# A nanobody against a type II secretory pathway component

The target was a type II secretory pathway component from the Stutzerimonas stutzeri subgroup.

Target sequence: MTAAVERQAPATLHLQAIFRGAQSARAVLNGQSLRVGDTLADARVLAINTNSVLIERDGQQQTLRLVAPIITPSQVRP

Starting nanobody, numbered sequentially along the chain: QVQLVESGGGLVQPGGSLRLSCAASGISIEYHIVGWYRQAPGKQRELVARSTRDGILDYADSVKGRFTISRDNDKSTVYLQMNSLKPEDTAVYYCNIIIFSEDGDNYENSWGQGTQVTVSS

The two are predicted to dock like this:
Amino acid sequence: MTAAVERQAPATLHLQAIFRGAQSARAVLNGQSLRVGDTLADARVLAINTNSVLIERDGQQQTLRLVAPIITPSQVRP
Amino acid sequence: QVQLVESGGGLVQPGGSLRLSCAASGISIEYHIVGWYRQAPGKQRELVARSTRDGILDYADSVKGRFTISRDNDKSTVYLQMNSLKPEDTAVYYCNIIIFSEDGDNYENSWGQGTQVTVSS
Repeated sequence: MTAAVERQAPATLHLQAIFRGAQSARAVLNGQSLRVGDTLADARVLAINTNSVLIERDGQQQTLRLVAPIITPSQVRP
Repeated sequence: QVQLVESGGGLVQPGGSLRLSCAASGISIEYHIVGWYRQAPGKQRELVARSTRDGILDYADSVKGRFTISRDNDKSTVYLQMNSLKPEDTAVYYCNIIIFSEDGDNYENSWGQGTQVTVSS
């Protein structure tokens, strides 16, 4: 195995935290704090939402979600 | 329904300028990502310019310094000022809005029908 192909597969990005300051939000992906417009592993951060981050990598858009317990919507008072 | 209507395309000589407009109806653009893409014949659609709600602007390297994206949230209108046009800018230009669901977990892309820009001697 060689490092010439940059680990042969793109790194899987995990959204670990979202922080909201007075003027900006930040998201922690794979231990790195990023703002909208920042890039990690060829993924550009397009938006930081309340519980998710939209990235674009290789022309493909993908939503990353915070890890949280799954709550069935019918069990939450509307 | 969300509808995007582009205008401002046309035929222009190299070195000329055009201003594209995209009027959005059925949506406020303030909380969404707006942009312009282009597609030349036989090529993939490519990003030209994008504006996030946070004011972050992204430009393709080939247009930096020549093109400027802007928006008027009160009029729900997105603009692309194109200066110093070159033949390689010839393409159909599409307005795009990335529309987020209320919870932010989902998104969808809305596209205009496109406006032709032709830069020819």

All structures and binding effects here were computed rather than measured, and may be mistaken.

## CDR2 and the CDR3 flanks

The first candidate combined T52I and D58G in CDR2. Thr52 had rested against target Val36, and Asp58 had formed a salt bridge with target Arg44. Within the binder, these changes decreased predicted affinity, and no reliable pose emerged. Glycine cannot replace the charge pair, although the bulkier isoleucine may also have contributed.

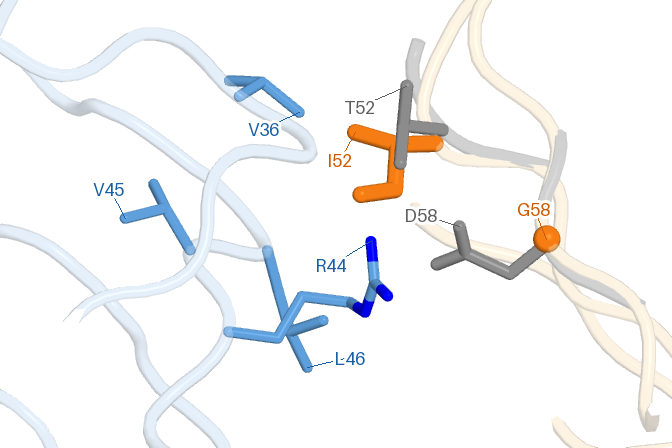
T52I and D58G overlaid on the earlier pose near target Val36 and Arg44, with old side chains gray, new ones orange and target residues blue. Here and below, any dashes link polar atoms that lie close in one sampled model; the discussion ignores those that don't recur across predictions.

T52P altered the same contact with target Val36, while I98L changed a CDR3 residue lying against target Leu54. This variant was predicted to bind less strongly than the starting design, and its placement was uncertain. Proline may have distorted CDR2, but the pair did not separate the two effects.

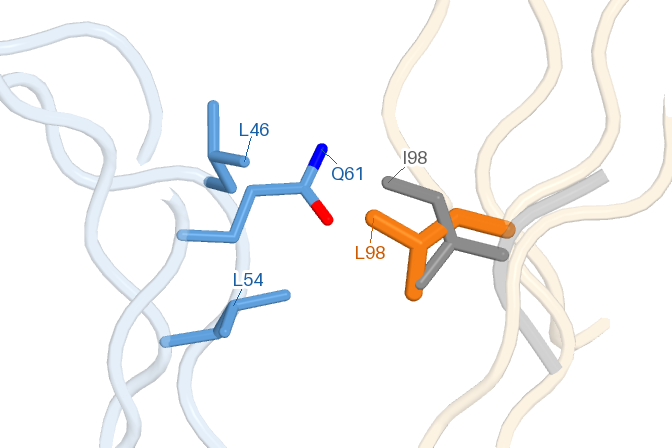
I98L beside target Leu46, Leu54 and Gln61.

N109H replaced a CDR3 asparagine hydrogen-bonded to target Gln61. Our calculations indicated that it favored complex formation, and it became the current lead. Histidine kept the bond, while binder Ile56 gained contact with target Gly37 and binder Ile98 with Gln61. The larger polar ring perhaps seated the nanobody more snugly.

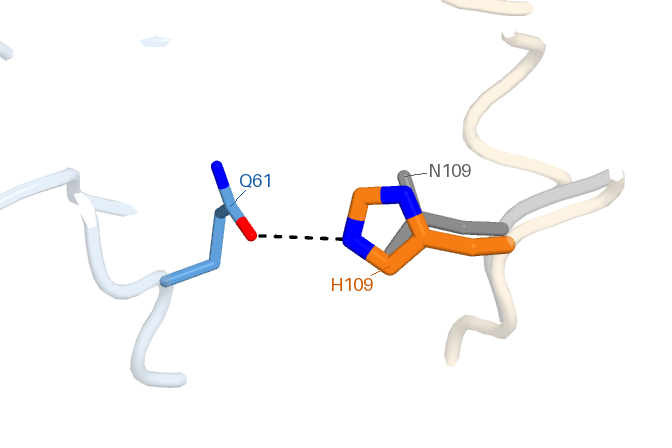
N109H beside target Gln61.

R53P and L57I came next. Arg53 had hydrogen-bonded to target Asn49, whereas Leu57 only grazed target Arg44. In the model, the pair seemed to diminish affinity greatly, leaving no dependable pose. Proline removes hydrogen-bond donors and constrains the backbone, making it the likelier, though unproven, cause.

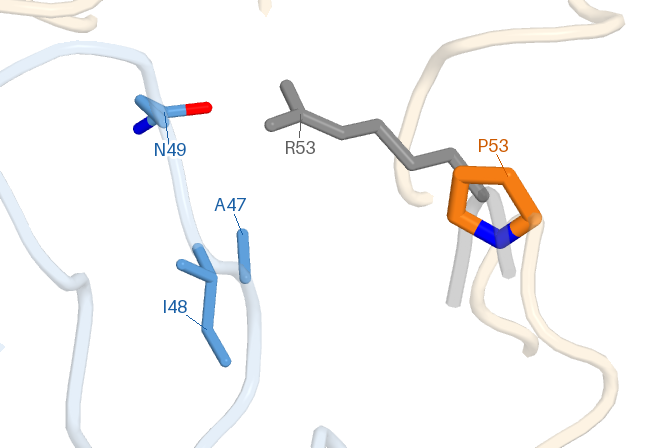
R53P beside target Ala47, Ile48 and Asn49.

G104L and Y107S both fell in CDR3. The Gly104 backbone had bonded to target Asn49, and Tyr107 had lain against target Leu54 and Gln61, bonding to the latter's backbone. The mutant was classified as strongly affinity-reducing in the predictions and could not be placed reliably. Leucine may have hindered a loop shape open to glycine, and serine offers little packing surface.

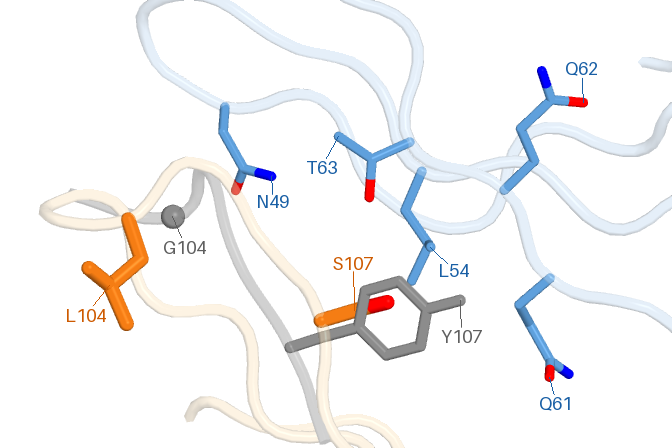
G104L and Y107S near target Asn49, Leu54 and Gln61.

T52E and D58Q revisited the contact with target Val36 and the salt bridge to target Arg44. These changes sharply decreased the binder's computed affinity, and no convincing complex formed. Plausibly, a charge suited the nonpolar valine poorly, while neutral glutamine gave up the attraction to arginine.

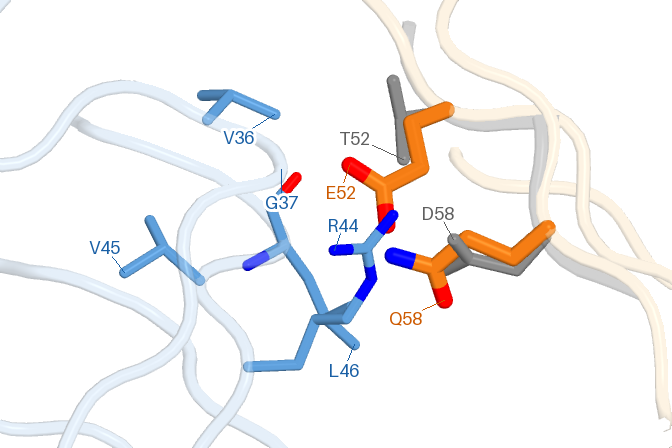
T52E and D58Q overlaid on the earlier pose near target Val36 and Arg44.

## Side chains facing Val36, Leu54 and Gln61

I56V shortened a residue touching target Val36 and Gly37, and Y107F removed the hydroxyl from the ring against target Leu54 and Gln61. The variant was predicted to bind more strongly and became the current lead, retaining His109. Val56 touched only Val36, and Phe107 kept its packing without the hydrogen bond. That bond was apparently dispensable, but neither mutation could be credited alone.

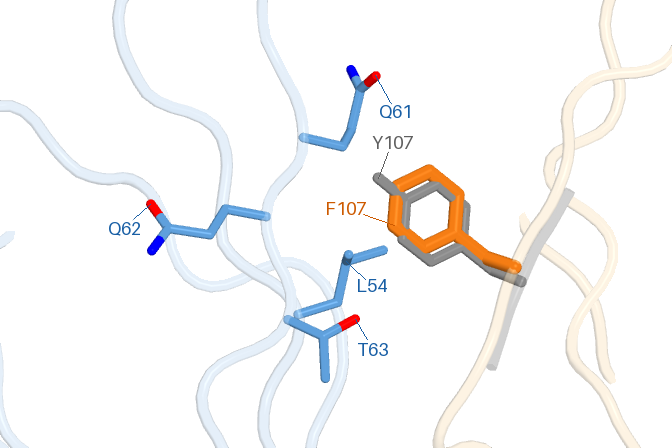
Y107F beside target Leu54 and Gln61.

D58E lengthened the acid paired with target Arg44, and F107L replaced the ring against target Leu54 and Gln61. Our calculations indicated that they strongly disfavored complex formation, with no trustworthy pose. Charge and hydrophobicity were conserved, so side-chain length or shape probably mattered at one or both sites.

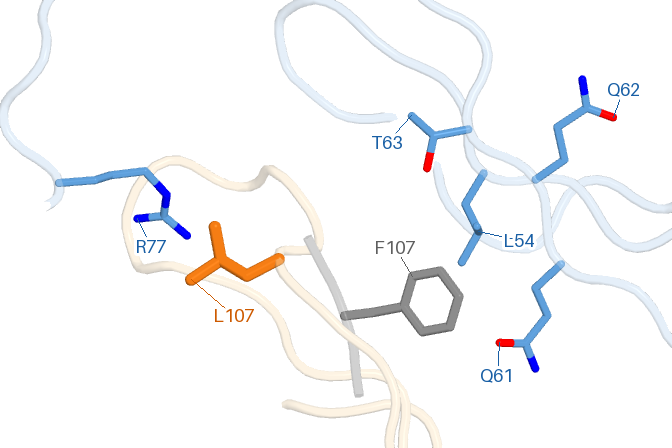
F107L beside target Leu54 and Gln61.

Y31D changed a CDR1 residue without lasting target contact, and F100I changed one resting on target Ala47 and Leu54. The pair seemed to leave modelled affinity about intact and was not adopted. Asp31 made no stable contact, Ile100 touched only Leu54, and binder Asp105 lost its bond to target Ser52. A smaller hydrophobic residue apparently sufficed.

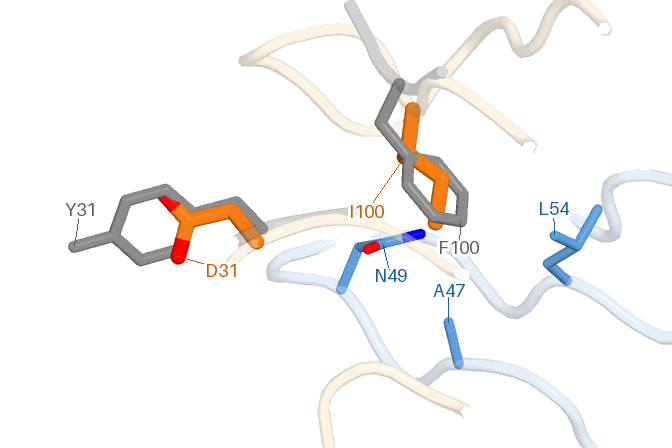
F100I and Y31D, with target Ala47, Asn49 and Leu54.

V56I and H109N restored the original residues facing target Val36 and Gln61. The mutant was classified as strongly affinity-reducing by computation. Both contacts survived, and binder Asp54 lost its contact with Val36, which hardly explained so large a drop. Since only Y107F now distinguished it from the start, Phe107 appeared to need Val56, His109 or both for the lead's advantage.

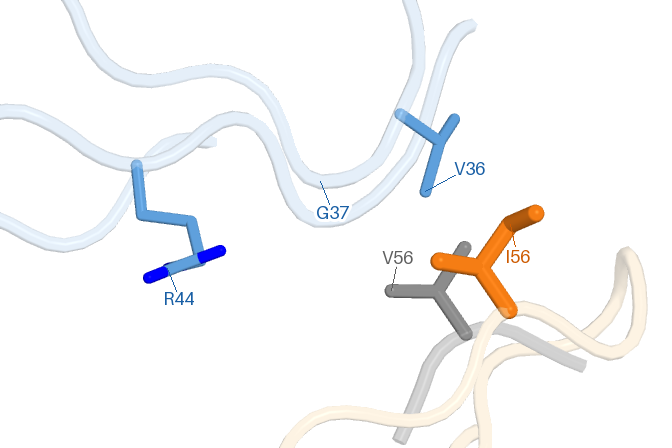
V56I beside target Val36, Gly37 and Arg44.

## The CDR3 loop and the charged contacts

S28D altered a CDR1 position with no persistent contact, while N106W replaced an asparagine hydrogen-bonded to target Arg65. The changes did not appreciably alter the binder's predicted affinity, and the current lead stayed. Neither new residue engaged the target consistently, suggesting that the Asn106 bond contributed little.

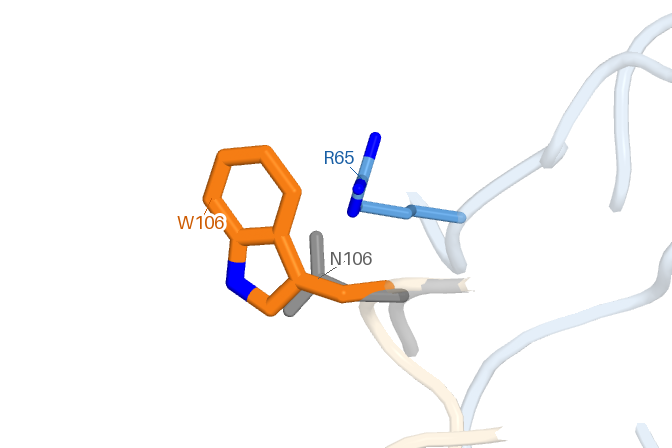
N106W beside target Arg65.

F100I was then tested alone, replacing the ring on target Ala47 and Leu54. The variant was expected to bind about as strongly as the current lead and was not kept. Ile100 again touched only Leu54, and binder Asp105 traded its bond to target Ser52 for a salt bridge with target Arg65. Nonpolar contact with Leu54 seemed more important than aromaticity here.

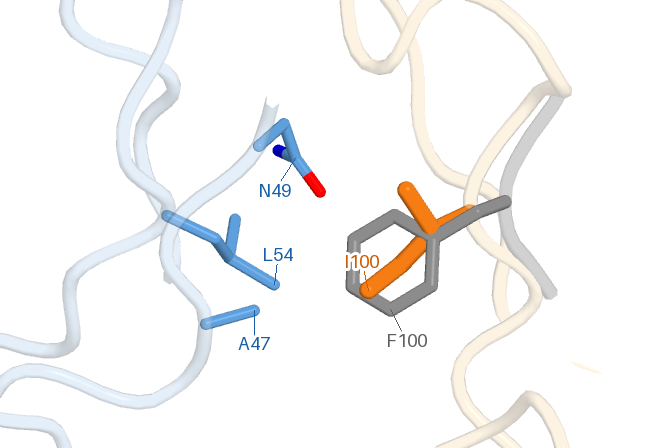
F100I beside target Ala47, Asn49 and Leu54.

R50H replaced a CDR2 arginine that lay against target Leu46 and formed a salt bridge with target Glu56, despite the nearby positive charge of target Arg44. Our calculations indicated that it strongly disfavored complex formation, and the pose became unreliable. Shorter and mostly neutral, histidine probably could not supply the same packing and charge pairing.

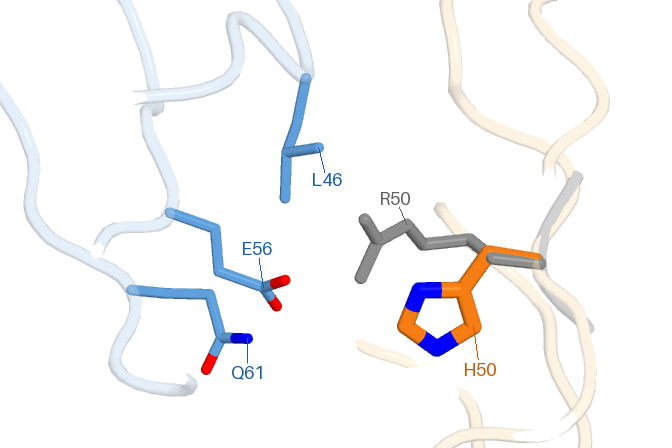
R50H overlaid on the earlier pose near target Leu46, Glu56 and Gln61.

D105R reversed the charge of a residue that hydrogen-bonded to target Ser52 and made a backbone hydrogen bond with target Arg65. It seemed to diminish computed affinity greatly, and no credible pose remained. Repulsion from Arg65 and loss of the serine bond were plausible causes. F100I had lost that bond without penalty, which pointed more toward charge or bulk.

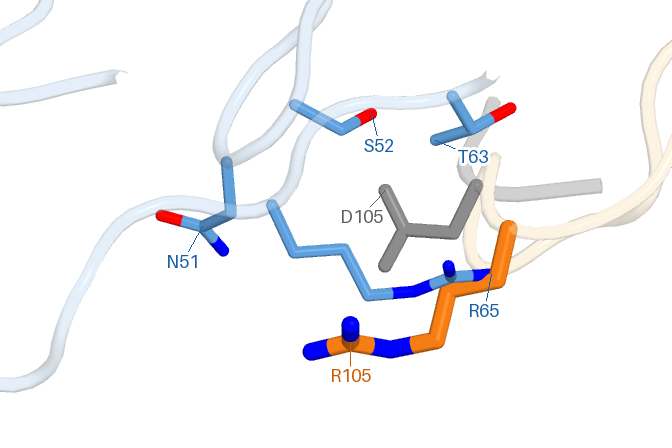
D105R overlaid on the earlier pose near target Ser52 and Arg65.

## The CDR2 edge and the Leu54 patch

D54R changed a residue touching target Val36, and L57Y one that brushed target Arg44. The predictions classified this mutant as affinity-reducing. Arg54 instead touched target Ser24 and bonded to the backbone of target Gln23, while Tyr57 still only brushed Arg44. Binder Ile33 and Phe100 gained packing, but binder Arg53 lost its bonds to target Ile48 and Asn49, and binder Ile98 left target Gln61. The gains apparently did not repay these losses.

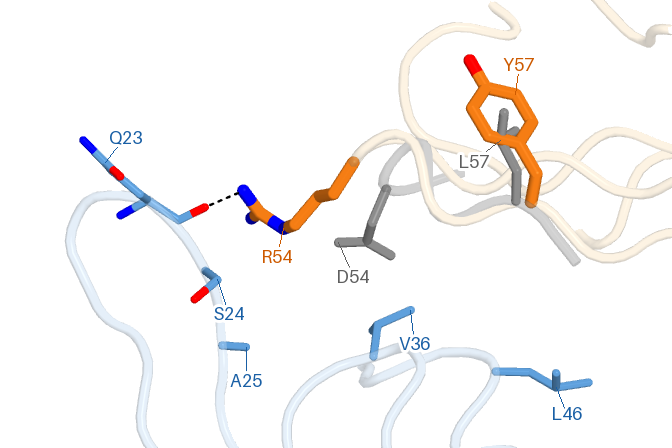
D54R and L57Y, with target Gln23, Ser24 and Val36.

R50V replaced the arginine contacting target Leu46 and Glu56, and F107Y returned the hydroxyl to the ring on target Leu54 and Gln61. Together they greatly decreased the binder's predicted affinity, leaving its position unresolved. Earlier leads had accommodated Tyr107, whereas R50H alone was damaging, so losing Arg50 was the likelier cause.

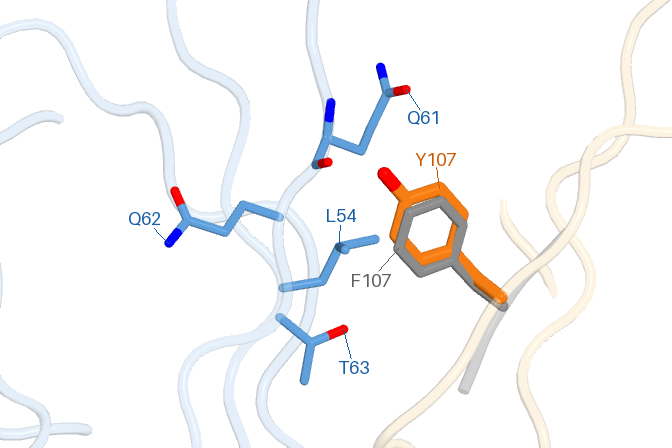
F107Y overlaid on the earlier pose near target Leu54 and Gln61.

I98V shortened a residue touching target Gln61, and F100R replaced the ring on target Ala47 and Leu54. This variant was predicted to bind far less strongly. Val98 scarcely reached Leu54, and Arg100 lay against target Asn49, near the like charge of target Arg20. Binder Ser101 and Gly104 formed new backbone bonds, but binder Arg53 lost its bonds to target Ile48 and Asn49, as did Gly104 to Asn49. Exchanging nonpolar packing for a repelled charge probably displaced the loop.

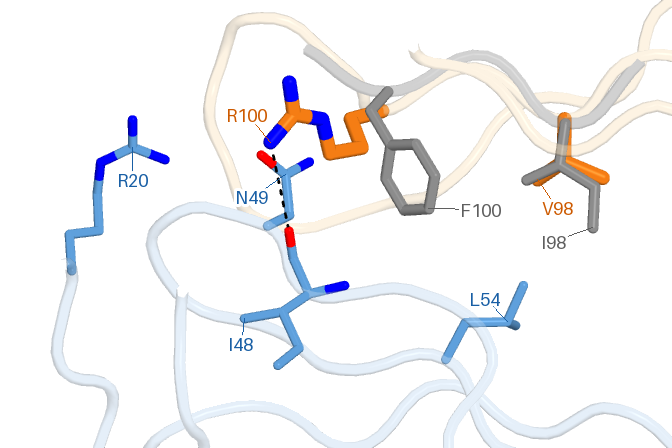
F100R and I98V near target Arg20, Asn49 and Leu54, with the old binder overlaid on the new pose.

I98L alone changed the branching of the side chain against target Gln61. Our calculations indicated that it was roughly neutral toward complex formation, and it was not adopted. Leu98 touched both Gln61 and target Leu54, so either isomer seemed to fit. This pointed to proline as the problem in the T52P and I98L candidate, although the background differed.

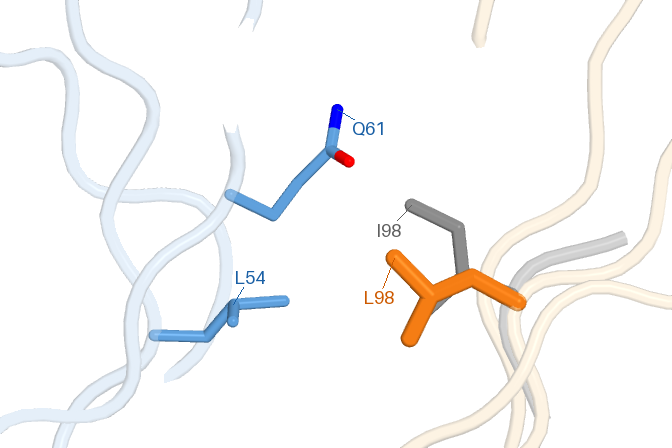
I98L beside target Leu54 and Gln61.

## The assembled interface

The best design carried I56V, Y107F and N109H. It was predicted to bind far better than the start, with moderate confidence in the modelled interface.

Final sequence: QVQLVESGGGLVQPGGSLRLSCAASGISIEYHIVGWYRQAPGKQRELVARSTRDGVLDYADSVKGRFTISRDNDKSTVYLQMNSLKPEDTAVYYCNIIIFSEDGDNFEHSWGQGTQVTVSS

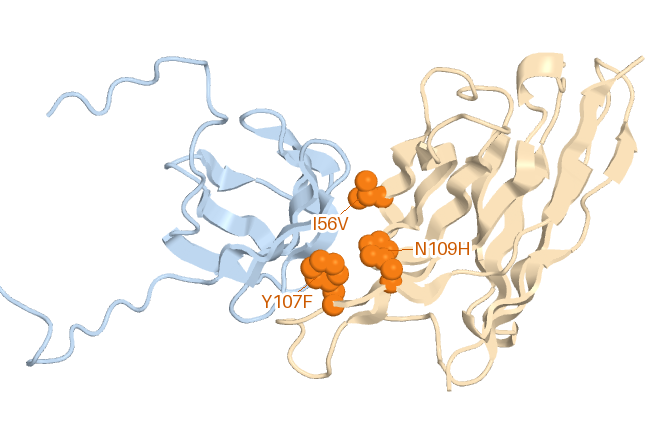
The final complex, with the target pale blue, the binder pale orange and side chains differing from the start as orange spheres.

The predictions favored nonpolar cover for target Leu54 and its surroundings: isoleucine or leucine at binder position 98, phenylalanine or isoleucine at 100, and an aromatic ring at 107. The best combination joined Phe107 to His109, which bonded to target Gln61, and to Val56 on target Val36.

Around this packing, they favored binder Arg50 against target Leu46 and Glu56, and binder Asp105 near target Ser52 and Arg65. Evidence from paired mutations also supported keeping binder Asp58 opposite target Arg44, Thr52 and Asp54 on Val36, and Arg53 and Gly104 bonded to target Asn49. Binder positions 28, 31 and 106 appeared tolerant. The predictions argued against replacing Arg50, introducing proline into CDR2, or placing positive charges at 100 or 105, near the target's own arginines.